Target: acyl carrier protein, from Pseudomonadota: MDSVDFLARIADALDYDGKLVKGQNLEEIDVWDSLGILSIVELLEEMGVEVDINTINNLKTTDDLIAVAGNVIHE
Starting antibody, heavy chain (HC) then light chain (LC), each numbered sequentially: VH: EVQLQQSGAELVKPGASVKLSCKASGYTSTNLIIHWVKQRPGRGLEWIGRIFLDVGHTKYNEKFKSKATLTVDKPSSTAYMQLSSLTSEDSAVYYCARRVLGPSSGLDYWGQGTTLTVSS VL: QAVVTQESALTTSPGETVTLTCRSSTGAVTDGYYVNWVQEKPDHLFTGLIGGTSNRMPGVPARFSGSLIGNKAALTITGAQTEDEAIYFCALSYNPRWVFGGGTKLTVL

Co-folded model of the target and the binder:
């Protein structure tokens, strides 16, 4: 999948009503909380990306999420 | 030892609702997810949805979104599934199964199943 | 909707190696899909075997292994035993939905 599709799936997992874009600050997103982070870890593991919660909790931007997804993202 | 204890068999009339339970014990970790699965003879296994036990967040198979409601009671470590507007198509064995996020993540422990019979 | 297909039945003998397969209607299971294998024994006794394609769950005997072979996920039992006679299901995650295969009945004679 490309990064646009990936961020759309991130938004869906967070139940976020807006559009997520590259370079966006995660702390400014209301649904970026403990519940949202669990849903993101679940999503990434179902994509074949092994992560731990503390790694996801410490991310700062949507670019950091794209980097964690690694080889799943094909631009 | 992790155990998932499900509630006993149910016999109900069409149009009623039923609430099935799944009590988790023998675990100490967070990030526990309870999945619900329907089994009918000759129809295989169908995934209904999942709920995080600690925070109550849900996801559903679209097929079951109007049929099933998943909830939790965190103090008792019990997950619930309410099935509404019951028909004979809802007669099945229902399982809860656990998943813990992590490298070996999968449906490792299963409850014993609850048989639901919808009969007039 | 995705369909997951397994062999309906396989027969093996004690000590033999047998491989069960799991195919997706949506394409190849070749890019590390999160594949789960579960065992059903009589009286609806379900036990998880493999998560994440190849990771054995705790307590699962070493004779069980998961892999990808060609376009399919595979469960291999190396040195099958009579107690391995069971029904084996695979499940694939299609985010957020999980889809189960129809199950393979393994007979050990």
């Amino acid at each position: 999948m490309d990064s646009v599709d990936f961020l759309a799936r991130i938004a869906d997992a967070l139940d976020y009503d807006g559009k997520l874009v590259k370079g966006q600050n995660l702390e400014e997103i209301d649904v970026w909380d403990s519940l949202g982070i669990l849903s993101i870890v679940e999503l990434l593991e179902e994509m074949g990306v092994e992560v731990d919660i503390n790694t996801i909790n410490n991310l700062k931007t949507t670019d950091d999420l794209i980097a964690v997804a690694g080889n799943v993202i094909h631009e | 030892e992790v155990q998932l204890q499900q509630s006993g068999a149910e016999l109900v009339k069409p149009g009623a609702s039923v609430k099935l339970s799944c009590k988790a014990s023998g675990y100490t970790s967070t990030n526990l997810i309870i999945h619900w699965v329907k089994q009918r003879p000759g129809r295989g296994l169908e995934w209904i949805g999942r709920i995080f036990l600690d925070v109550g967040h849900t996801k559903y198979n679209e097929k079951f979104k109007s049929k099933a409601t998943l909830t939790v009671d965190k103090p008792s470590s019990t997950a619930y599934m309410q099935l509404s507007s019951l028909t004979s198509e809802d007669s099945a064995v229902y399982y809860c199964a656990r998943r813990v996020l992590g490298p070996s993540s999968g449906l490792d422990y299963w409850g014993q199943g609850t048989t639901l019979t919808v009969s007039s | 909707q995705a369909v997951v297909t397994q062999e309906s039945a396989l027969t093996t003998s004690p000590g033999e190696t047998v491989t069960l397969t799991c195919r997706s209607s949506t394409g190849a299971v070749t890019d590390g899909y999160y594949v789960n294998w579960v065992q059903e024994k009589p009286d609806h006794l379900f036990t998880g075997l493999i998560g994440g394609t190849s990771n054995r769950m705790p307590g699962v005997p070493a004779r069980f292994s998961g892999s990808l072979i060609g376009n399919k996920a595979a469960l291999t039992i190396t040195g099958a035993q009579t107690e391995d006679e069971a029904i084996y299901f695979c499940a694939l995650s299609y985010n957020p939905r999980w889809v189960f295969g129809g199950g393979t009945k393994l007979t050990v004679l």

Every structure and every outcome here is computed, not measured: a mutant is judged by how well a structure prediction model rates its modelled interface with the target.

What happens to the starting antibody, the first parent, when HC phenylalanine 52 is changed to leucine in CDR-H2?

Result: The mutant is much less likely to bind, by the model, so the parent stays. In the parent, HC Phe52 packs against the target's Leu38 and Glu42. The model finds no dependable placement for the mutant, so the new contacts cannot be read. Leucine is also greasy, so the loss probably reflects the missing aromatic ring.

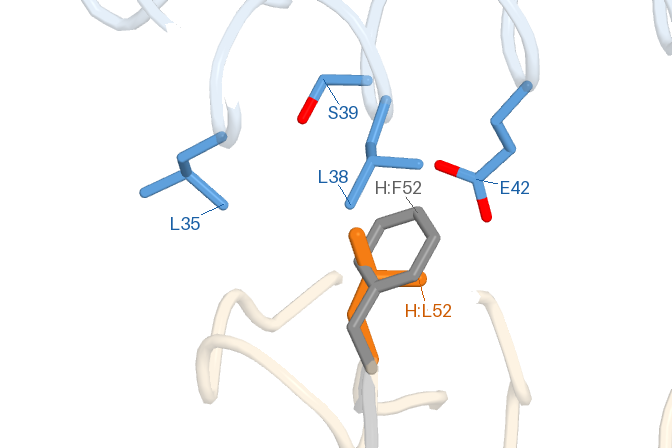
HC phenylalanine 52 to leucine, with the old side chain in gray, the new one in orange and the target's Leu35, Leu38, Ser39 and Glu42 in blue; the mutant is laid onto the parent's pose. Only one of the repeated predictions is pictured each time, with dashes for its possible hydrogen bonds; the discussion ignores those that don't recur across predictions.

Can LC serine 93, in CDR-L3, be changed to asparagine?

Result: This change is predicted to be strongly deleterious, and it is not kept. LC Ser93 hydrogen-bonds to the target's Glu46. With asparagine the predicted complex is too uncertain to show whether that bond survives. Both residues are polar, so the larger size of asparagine may be the problem.

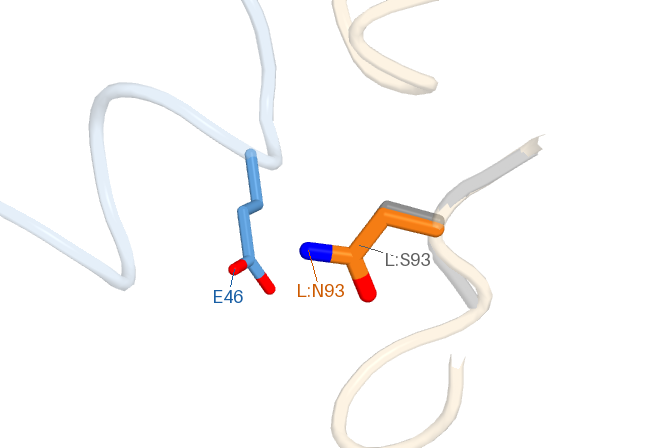
LC serine 93 to asparagine, with the target's Glu46; the mutant is laid onto the parent's pose.

HC arginine 99 sits in CDR-H3. What if it is changed to asparagine?

Result: The modelled interface deteriorates badly, and the parent is unchanged. HC Arg99 forms salt bridges with the target's Glu45 and Glu46 and also packs against Glu46. Asparagine has no charge to offer these two acids, which likely explains the drop, though the mutant's own contacts are not reliably modelled.

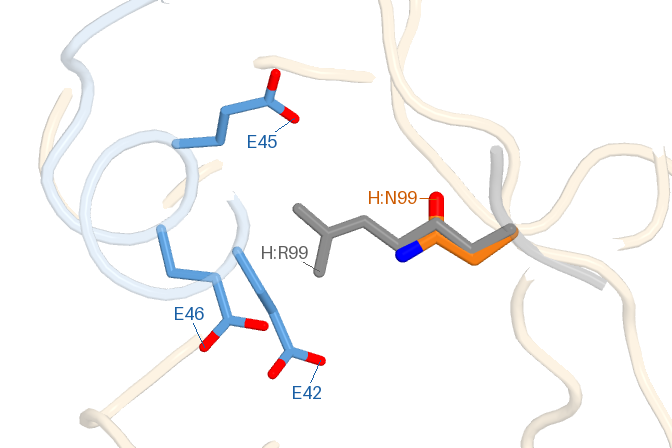
HC arginine 99 to asparagine, with the target's Glu42, Glu45 and Glu46; the mutant is laid onto the parent's pose.

What does changing HC arginine 50, in CDR-H2, to serine do?

Result: The mutant is less likely to bind, by the model, and the change is dropped. HC Arg50 packs against the target's Glu42 and forms a salt bridge with it. Serine is short and uncharged, so it cannot replace that salt bridge, a probable reason for the loss. The model does not settle on a trustworthy arrangement for the mutant.

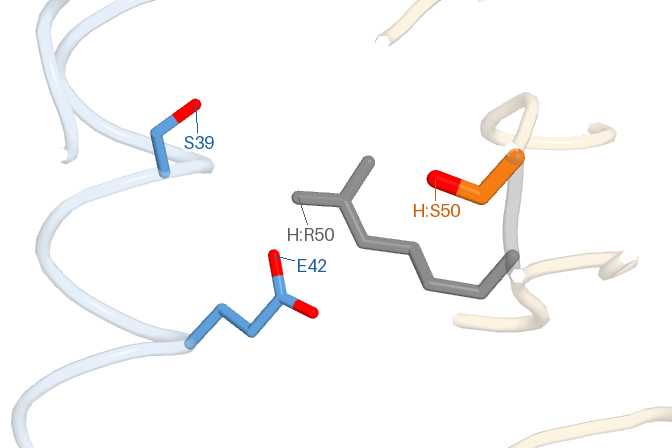
HC arginine 50 to serine, with the target's Ser39 and Glu42.

How does the parent respond when LC tryptophan 98, in CDR-L3, is changed to serine?

Result: The change is predicted to be highly deleterious, so LC Trp98 remains. Its contacts do not explain this: the tryptophan only grazes the target's Glu46, and the mutant's pose is unreliable. A large aromatic residue may matter more for supporting the antibody's own loops than for touching the target, but that is a guess.

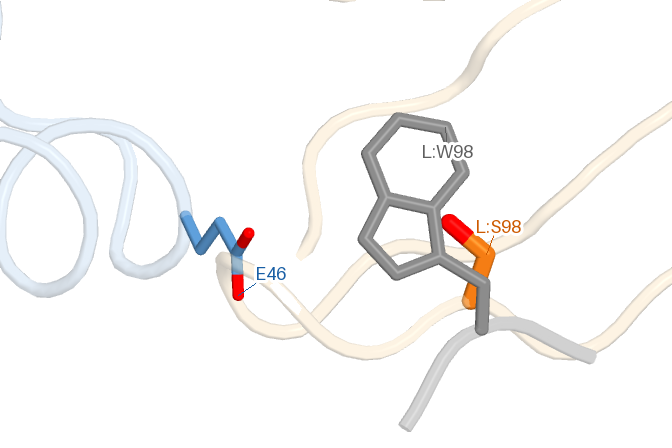
LC tryptophan 98 to serine, with the target's Glu46; the mutant is laid onto the parent's pose.

Is there room for a big side chain at LC position 32, in CDR-L1, if glycine 32 is changed to tyrosine?

Result: Apparently not: the modelled interface deteriorates, and the glycine is retained. LC Gly32 has no lasting contact with the target in the parent, so no known contact is given up. The likeliest reason is the bulk of tyrosine, but the mutant's placement is too uncertain to confirm a clash.

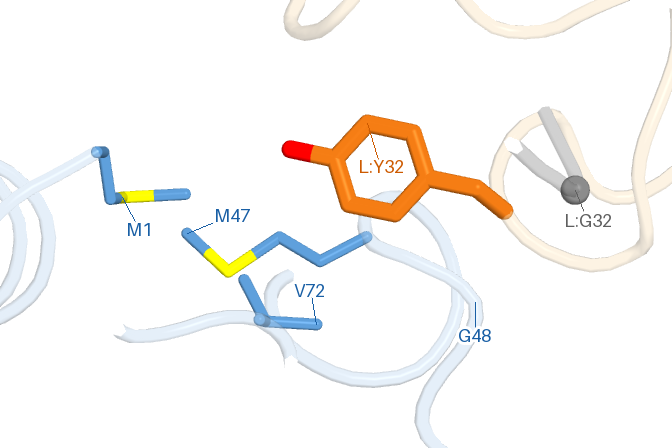
LC glycine 32 to tyrosine, with the target's Met1, Met47, Gly48 and Val72.

What if HC phenylalanine 52 is changed to asparagine, a polar residue?

Result: The mutant is far less likely to bind, by the model, and the parent again stands. The phenylalanine's packing on the target's Leu38 and Glu42 is at stake. Asparagine is smaller, polar and not aromatic, so it is probably a poor partner for Leu38. Its actual contacts cannot be judged from the prediction.

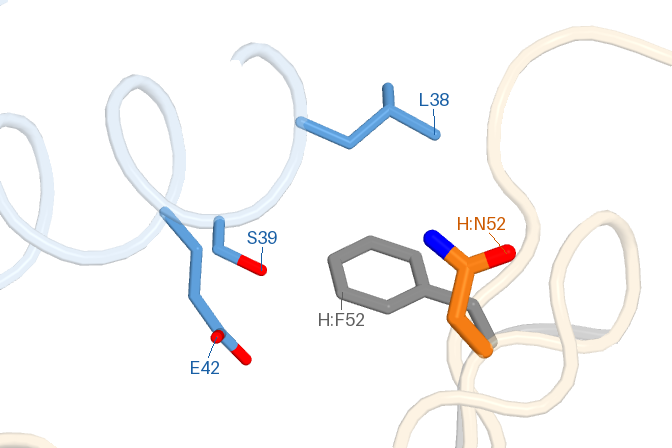
HC phenylalanine 52 to asparagine, with the target's Leu38, Ser39 and Glu42; the mutant is laid onto the parent's pose.

What follows when HC proline 103, in CDR-H3, is changed to valine?

Result: The modelled interface improves, and this mutant becomes the new parent. The gain does not come from a direct contact: HC Pro103 packs against the target's Glu50, while HC Val103 holds no lasting contact. Elsewhere, HC Phe52 now reaches the target's Leu35, HC Arg99 packs on Glu42 and HC Leu101 on Leu38. In exchange, HC Arg50 loses its packing on Glu42, though not its salt bridge, and HC Leu101 loses Glu45. Why the balance is favorable is not clear from the contacts.

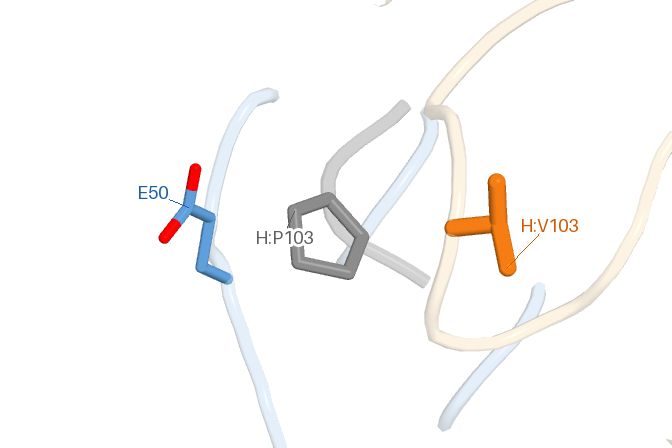
HC proline 103 to valine, with the target's Glu50.

With HC Val103 in place, can its neighbor HC glycine 102 be changed to aspartate?

Result: The change is predicted to be neutral, and it is not carried forward. The backbone of HC residue 102 hydrogen-bonds to the target's Glu45 both before and after. Because the backbone makes that bond, a new side chain need not disturb it, which fits the flat outcome. Small gains and losses elsewhere, such as HC Val55 reaching the target's Leu35 while HC Phe52 leaves it, seem to offset each other.

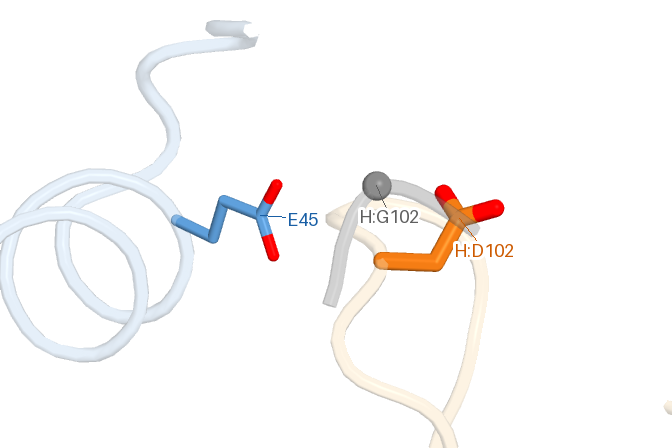
HC glycine 102 to aspartate, with the target's Glu45.

Could an aromatic residue do the work of HC arginine 50 if it is changed to phenylalanine?

Result: No, by the model: the mutant is much less likely to bind, and the arginine stays. In this parent, HC Arg50 forms a salt bridge with the target's Glu42. Phenylalanine has size but no charge, so bulk alone is probably not enough here. No reliable contacts are predicted for the new residue.

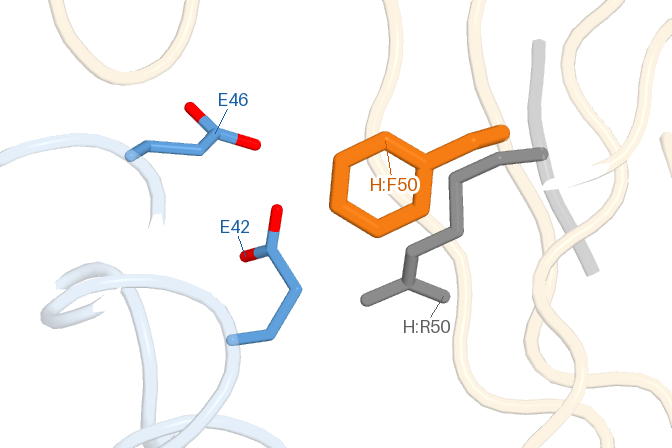
HC arginine 50 to phenylalanine, with the target's Glu42 and Glu46.

What if LC glycine 32 is changed to serine, a much smaller step than tyrosine?

Result: This change is predicted to be beneficial, and the mutant is the next parent. The backbone of LC Gly32 hydrogen-bonds to the target's Arg9. In its place, the side chain of LC Ser32 hydrogen-bonds to the backbone of the target's Met47 and packs against that residue. The backbones of HC Val103 and HC Ser104 also gain hydrogen bonds to Glu45, while HC Ile33 and HC Arg99 lose contacts with Glu42. A small polar side chain probably suits this spot.

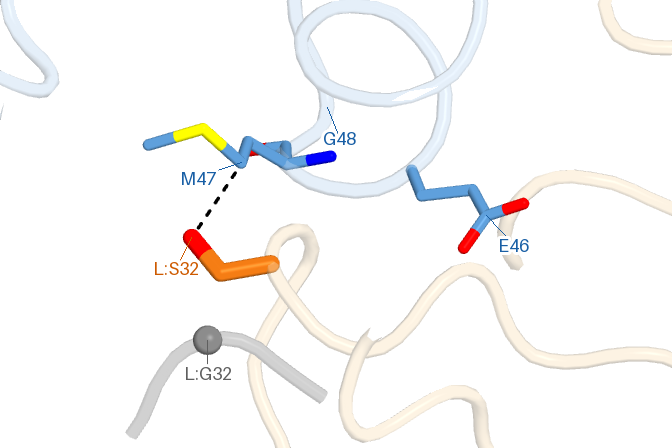
LC glycine 32 to serine, with the target's Glu46, Met47 and Gly48; the old binder is laid onto the new pose.

Next door in CDR-L1, what does changing LC aspartate 31 to proline do?

Result: Very little: the modelled interface is about as good as before, and the parent is kept. LC Asp31 sits at the fringe, only lightly touching the target's Glu46, Met47 and Gly48, and LC Pro31 does the same. With so little contact to lose, a neutral outcome is unsurprising.

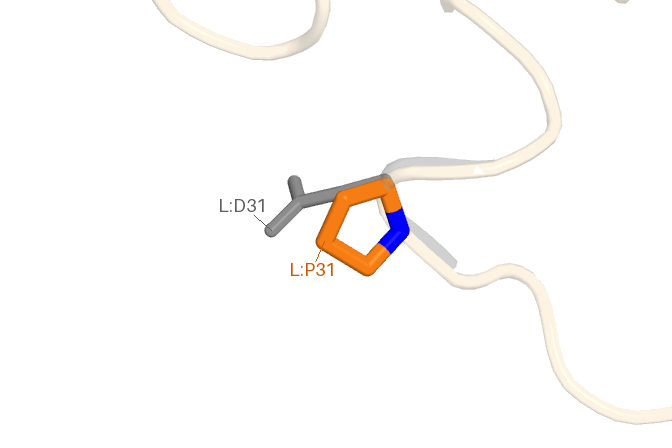
LC aspartate 31 to proline; no target residue is close enough to be drawn.

What if the side chain of HC arginine 50 is removed altogether by a change to glycine?

Result: The change is predicted to be severely deleterious and is rejected. The salt bridge to the target's Glu42 needs the arginine's charged side chain, and glycine has none. That missing charge is the likely cause, although the model gives no firm placement for the mutant.

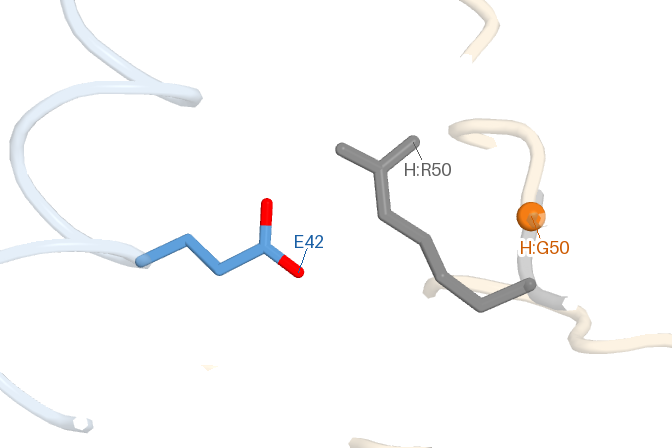
HC arginine 50 to glycine, with the target's Glu42.

Can a branched, greasy residue stand in at HC position 52 if phenylalanine 52 is changed to valine?

Result: The modelled interface deteriorates sharply, so the phenylalanine remains. This time the contacts can be compared. HC Phe52 packs on the target's Leu35, Leu38, Ser39 and Glu42, while HC Val52 makes only slight contact with Leu38. HC Ile33 gains packing on Glu42, but HC Leu101 loses Val41 and LC Asn95 loses Leu43. Valine is probably too small to cover the same surface.

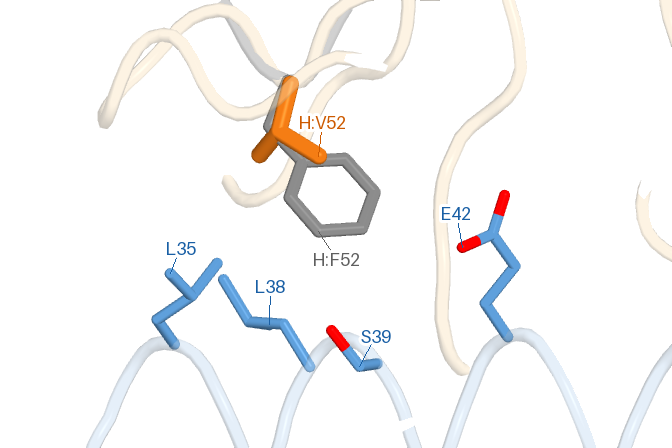
HC phenylalanine 52 to valine, with the target's Leu35, Leu38, Ser39 and Glu42.

How does HC histidine 57, in CDR-H2, compare with tyrosine when that change is made?

Result: The two are rated about equal, and the histidine stays. HC His57 hydrogen-bonds to the target's Asp15 and packs on Leu35. HC Tyr57 keeps the Leu35 packing but hydrogen-bonds to Ser39 instead. Both side chains are aromatic and can hydrogen-bond, which may be why one replaces the other without a net change.

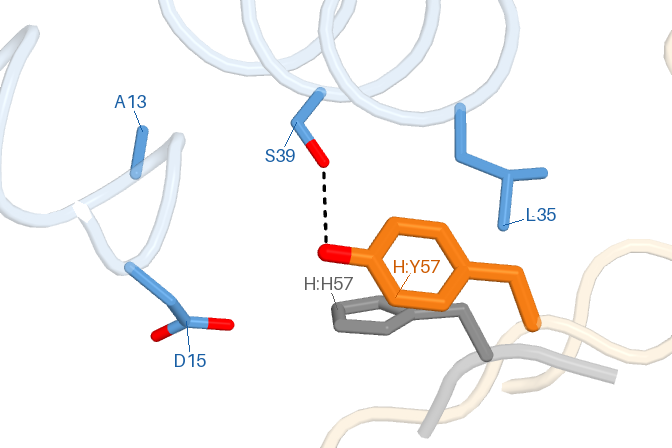
HC histidine 57 to tyrosine, with the target's Ala13, Asp15, Leu35 and Ser39.

What happens when LC proline 96, in CDR-L3, is changed to leucine?

Result: The mutant is more likely to bind, by the model, and it becomes the parent. LC Pro96 has no lasting contact with the target, whereas LC Leu96 packs on Ala13, Ser39, Glu42 and Leu43. HC Arg50 also gains a hydrogen bond to Ser39, while HC Asn31 loses Ile53 and HC Phe52 loses Leu35. The larger greasy side chain probably helps by filling space beside Ala13 and Leu43.

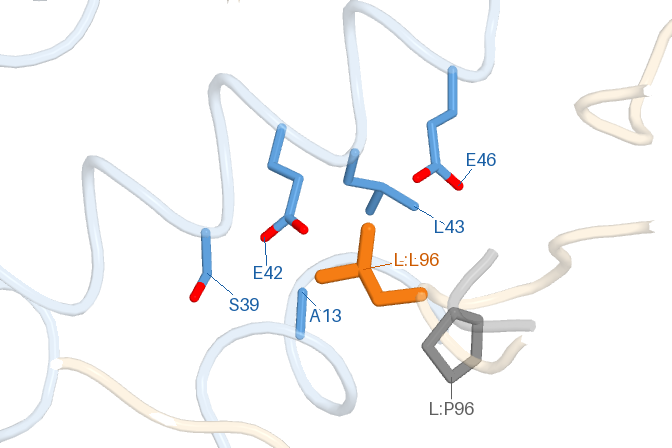
LC proline 96 to leucine, with the target's Ala13, Ser39, Glu42, Leu43 and Glu46.

Would a longer side chain help at HC position 55, in CDR-H2, if valine 55 is changed to methionine?

Result: The change is predicted to be neutral, and the valine is kept. HC Val55 packs on the target's Leu35; HC Met55 does too and adds Leu38. HC Lys59 gains contacts with Asp12 and Ala13, but HC His57 loses a hydrogen bond to the backbone of Leu35, and LC Leu96 loses Ser39. The extra greasy reach seems to be balanced by these losses.

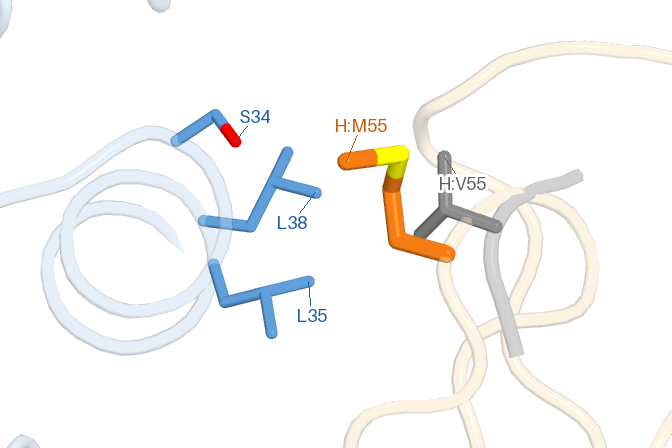
HC valine 55 to methionine, with the target's Ser34, Leu35 and Leu38.

Finally, what if HC arginine 99 is changed to aspartate, reversing its charge?

Result: The mutant is far less likely to bind, by the model, and the parent stands. HC Arg99 forms salt bridges with the target's Glu45 and Glu46. Aspartate would bring a negative charge towards two others, so repulsion probably adds to the lost attraction. The mutant's contacts cannot be read with confidence.

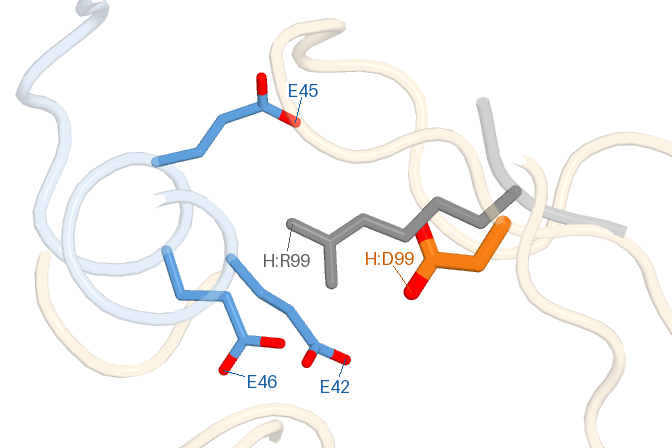
HC arginine 99 to aspartate, with the target's Glu42, Glu45 and Glu46; the mutant is laid onto the parent's pose.

Which design is the overall best?

Result: It is the last parent, which carries HC proline 103 to valine, LC glycine 32 to serine and LC proline 96 to leucine. The model rates it far more likely to bind than the starting antibody.

Best design, HC then LC: VH: EVQLQQSGAELVKPGASVKLSCKASGYTSTNLIIHWVKQRPGRGLEWIGRIFLDVGHTKYNEKFKSKATLTVDKPSSTAYMQLSSLTSEDSAVYYCARRVLGVSSGLDYWGQGTTLTVSS VL: QAVVTQESALTTSPGETVTLTCRSSTGAVTDSYYVNWVQEKPDHLFTGLIGGTSNRMPGVPARFSGSLIGNKAALTITGAQTEDEAIYFCALSYNLRWVFGGGTKLTVL

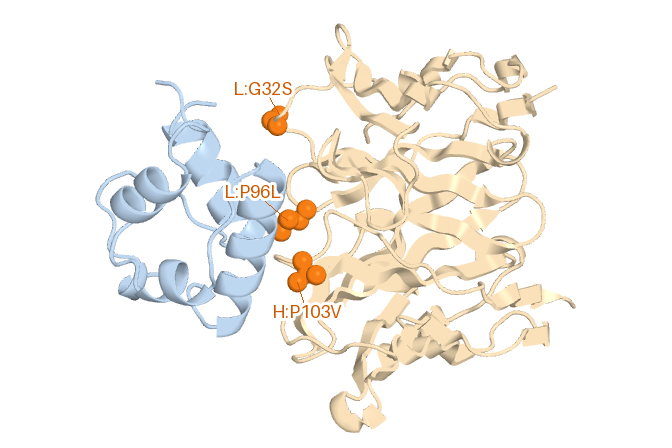
The whole final complex, with the target in pale blue, the binder in pale orange and the side chains that differ from the start as orange spheres.

What, then, does this target want from a binder?

Result: The predictions favor positive charge facing the target's acidic helix. HC Arg50 pairs with Glu42, and HC Arg99 with Glu45 and Glu46; every uncharged or acidic replacement tried at these positions scores worse. They also favor an aromatic residue at HC 52, against Leu38 and Glu42, since leucine, valine and asparagine all fail there. At LC 96, leucine is preferred to proline and adds packing around Ala13 and Leu43.

LC 93 appears to want a small polar residue beside Glu46, and LC 98 its tryptophan, though each rests on one mutant. LC 32 favors small serine over glycine, while tyrosine, tried in an earlier parent, does poorly; the serine's contact with Met47 is not among the steady contacts of the final model. HC 103 prefers valine to proline for reasons the contacts leave open. HC 55, 57 and 102 and LC 31 tolerate the single change tried at each.

What to avoid, on this evidence, is losing or reversing the charge of the two arginines, shrinking the aromatic residue at HC 52, or crowding LC 32.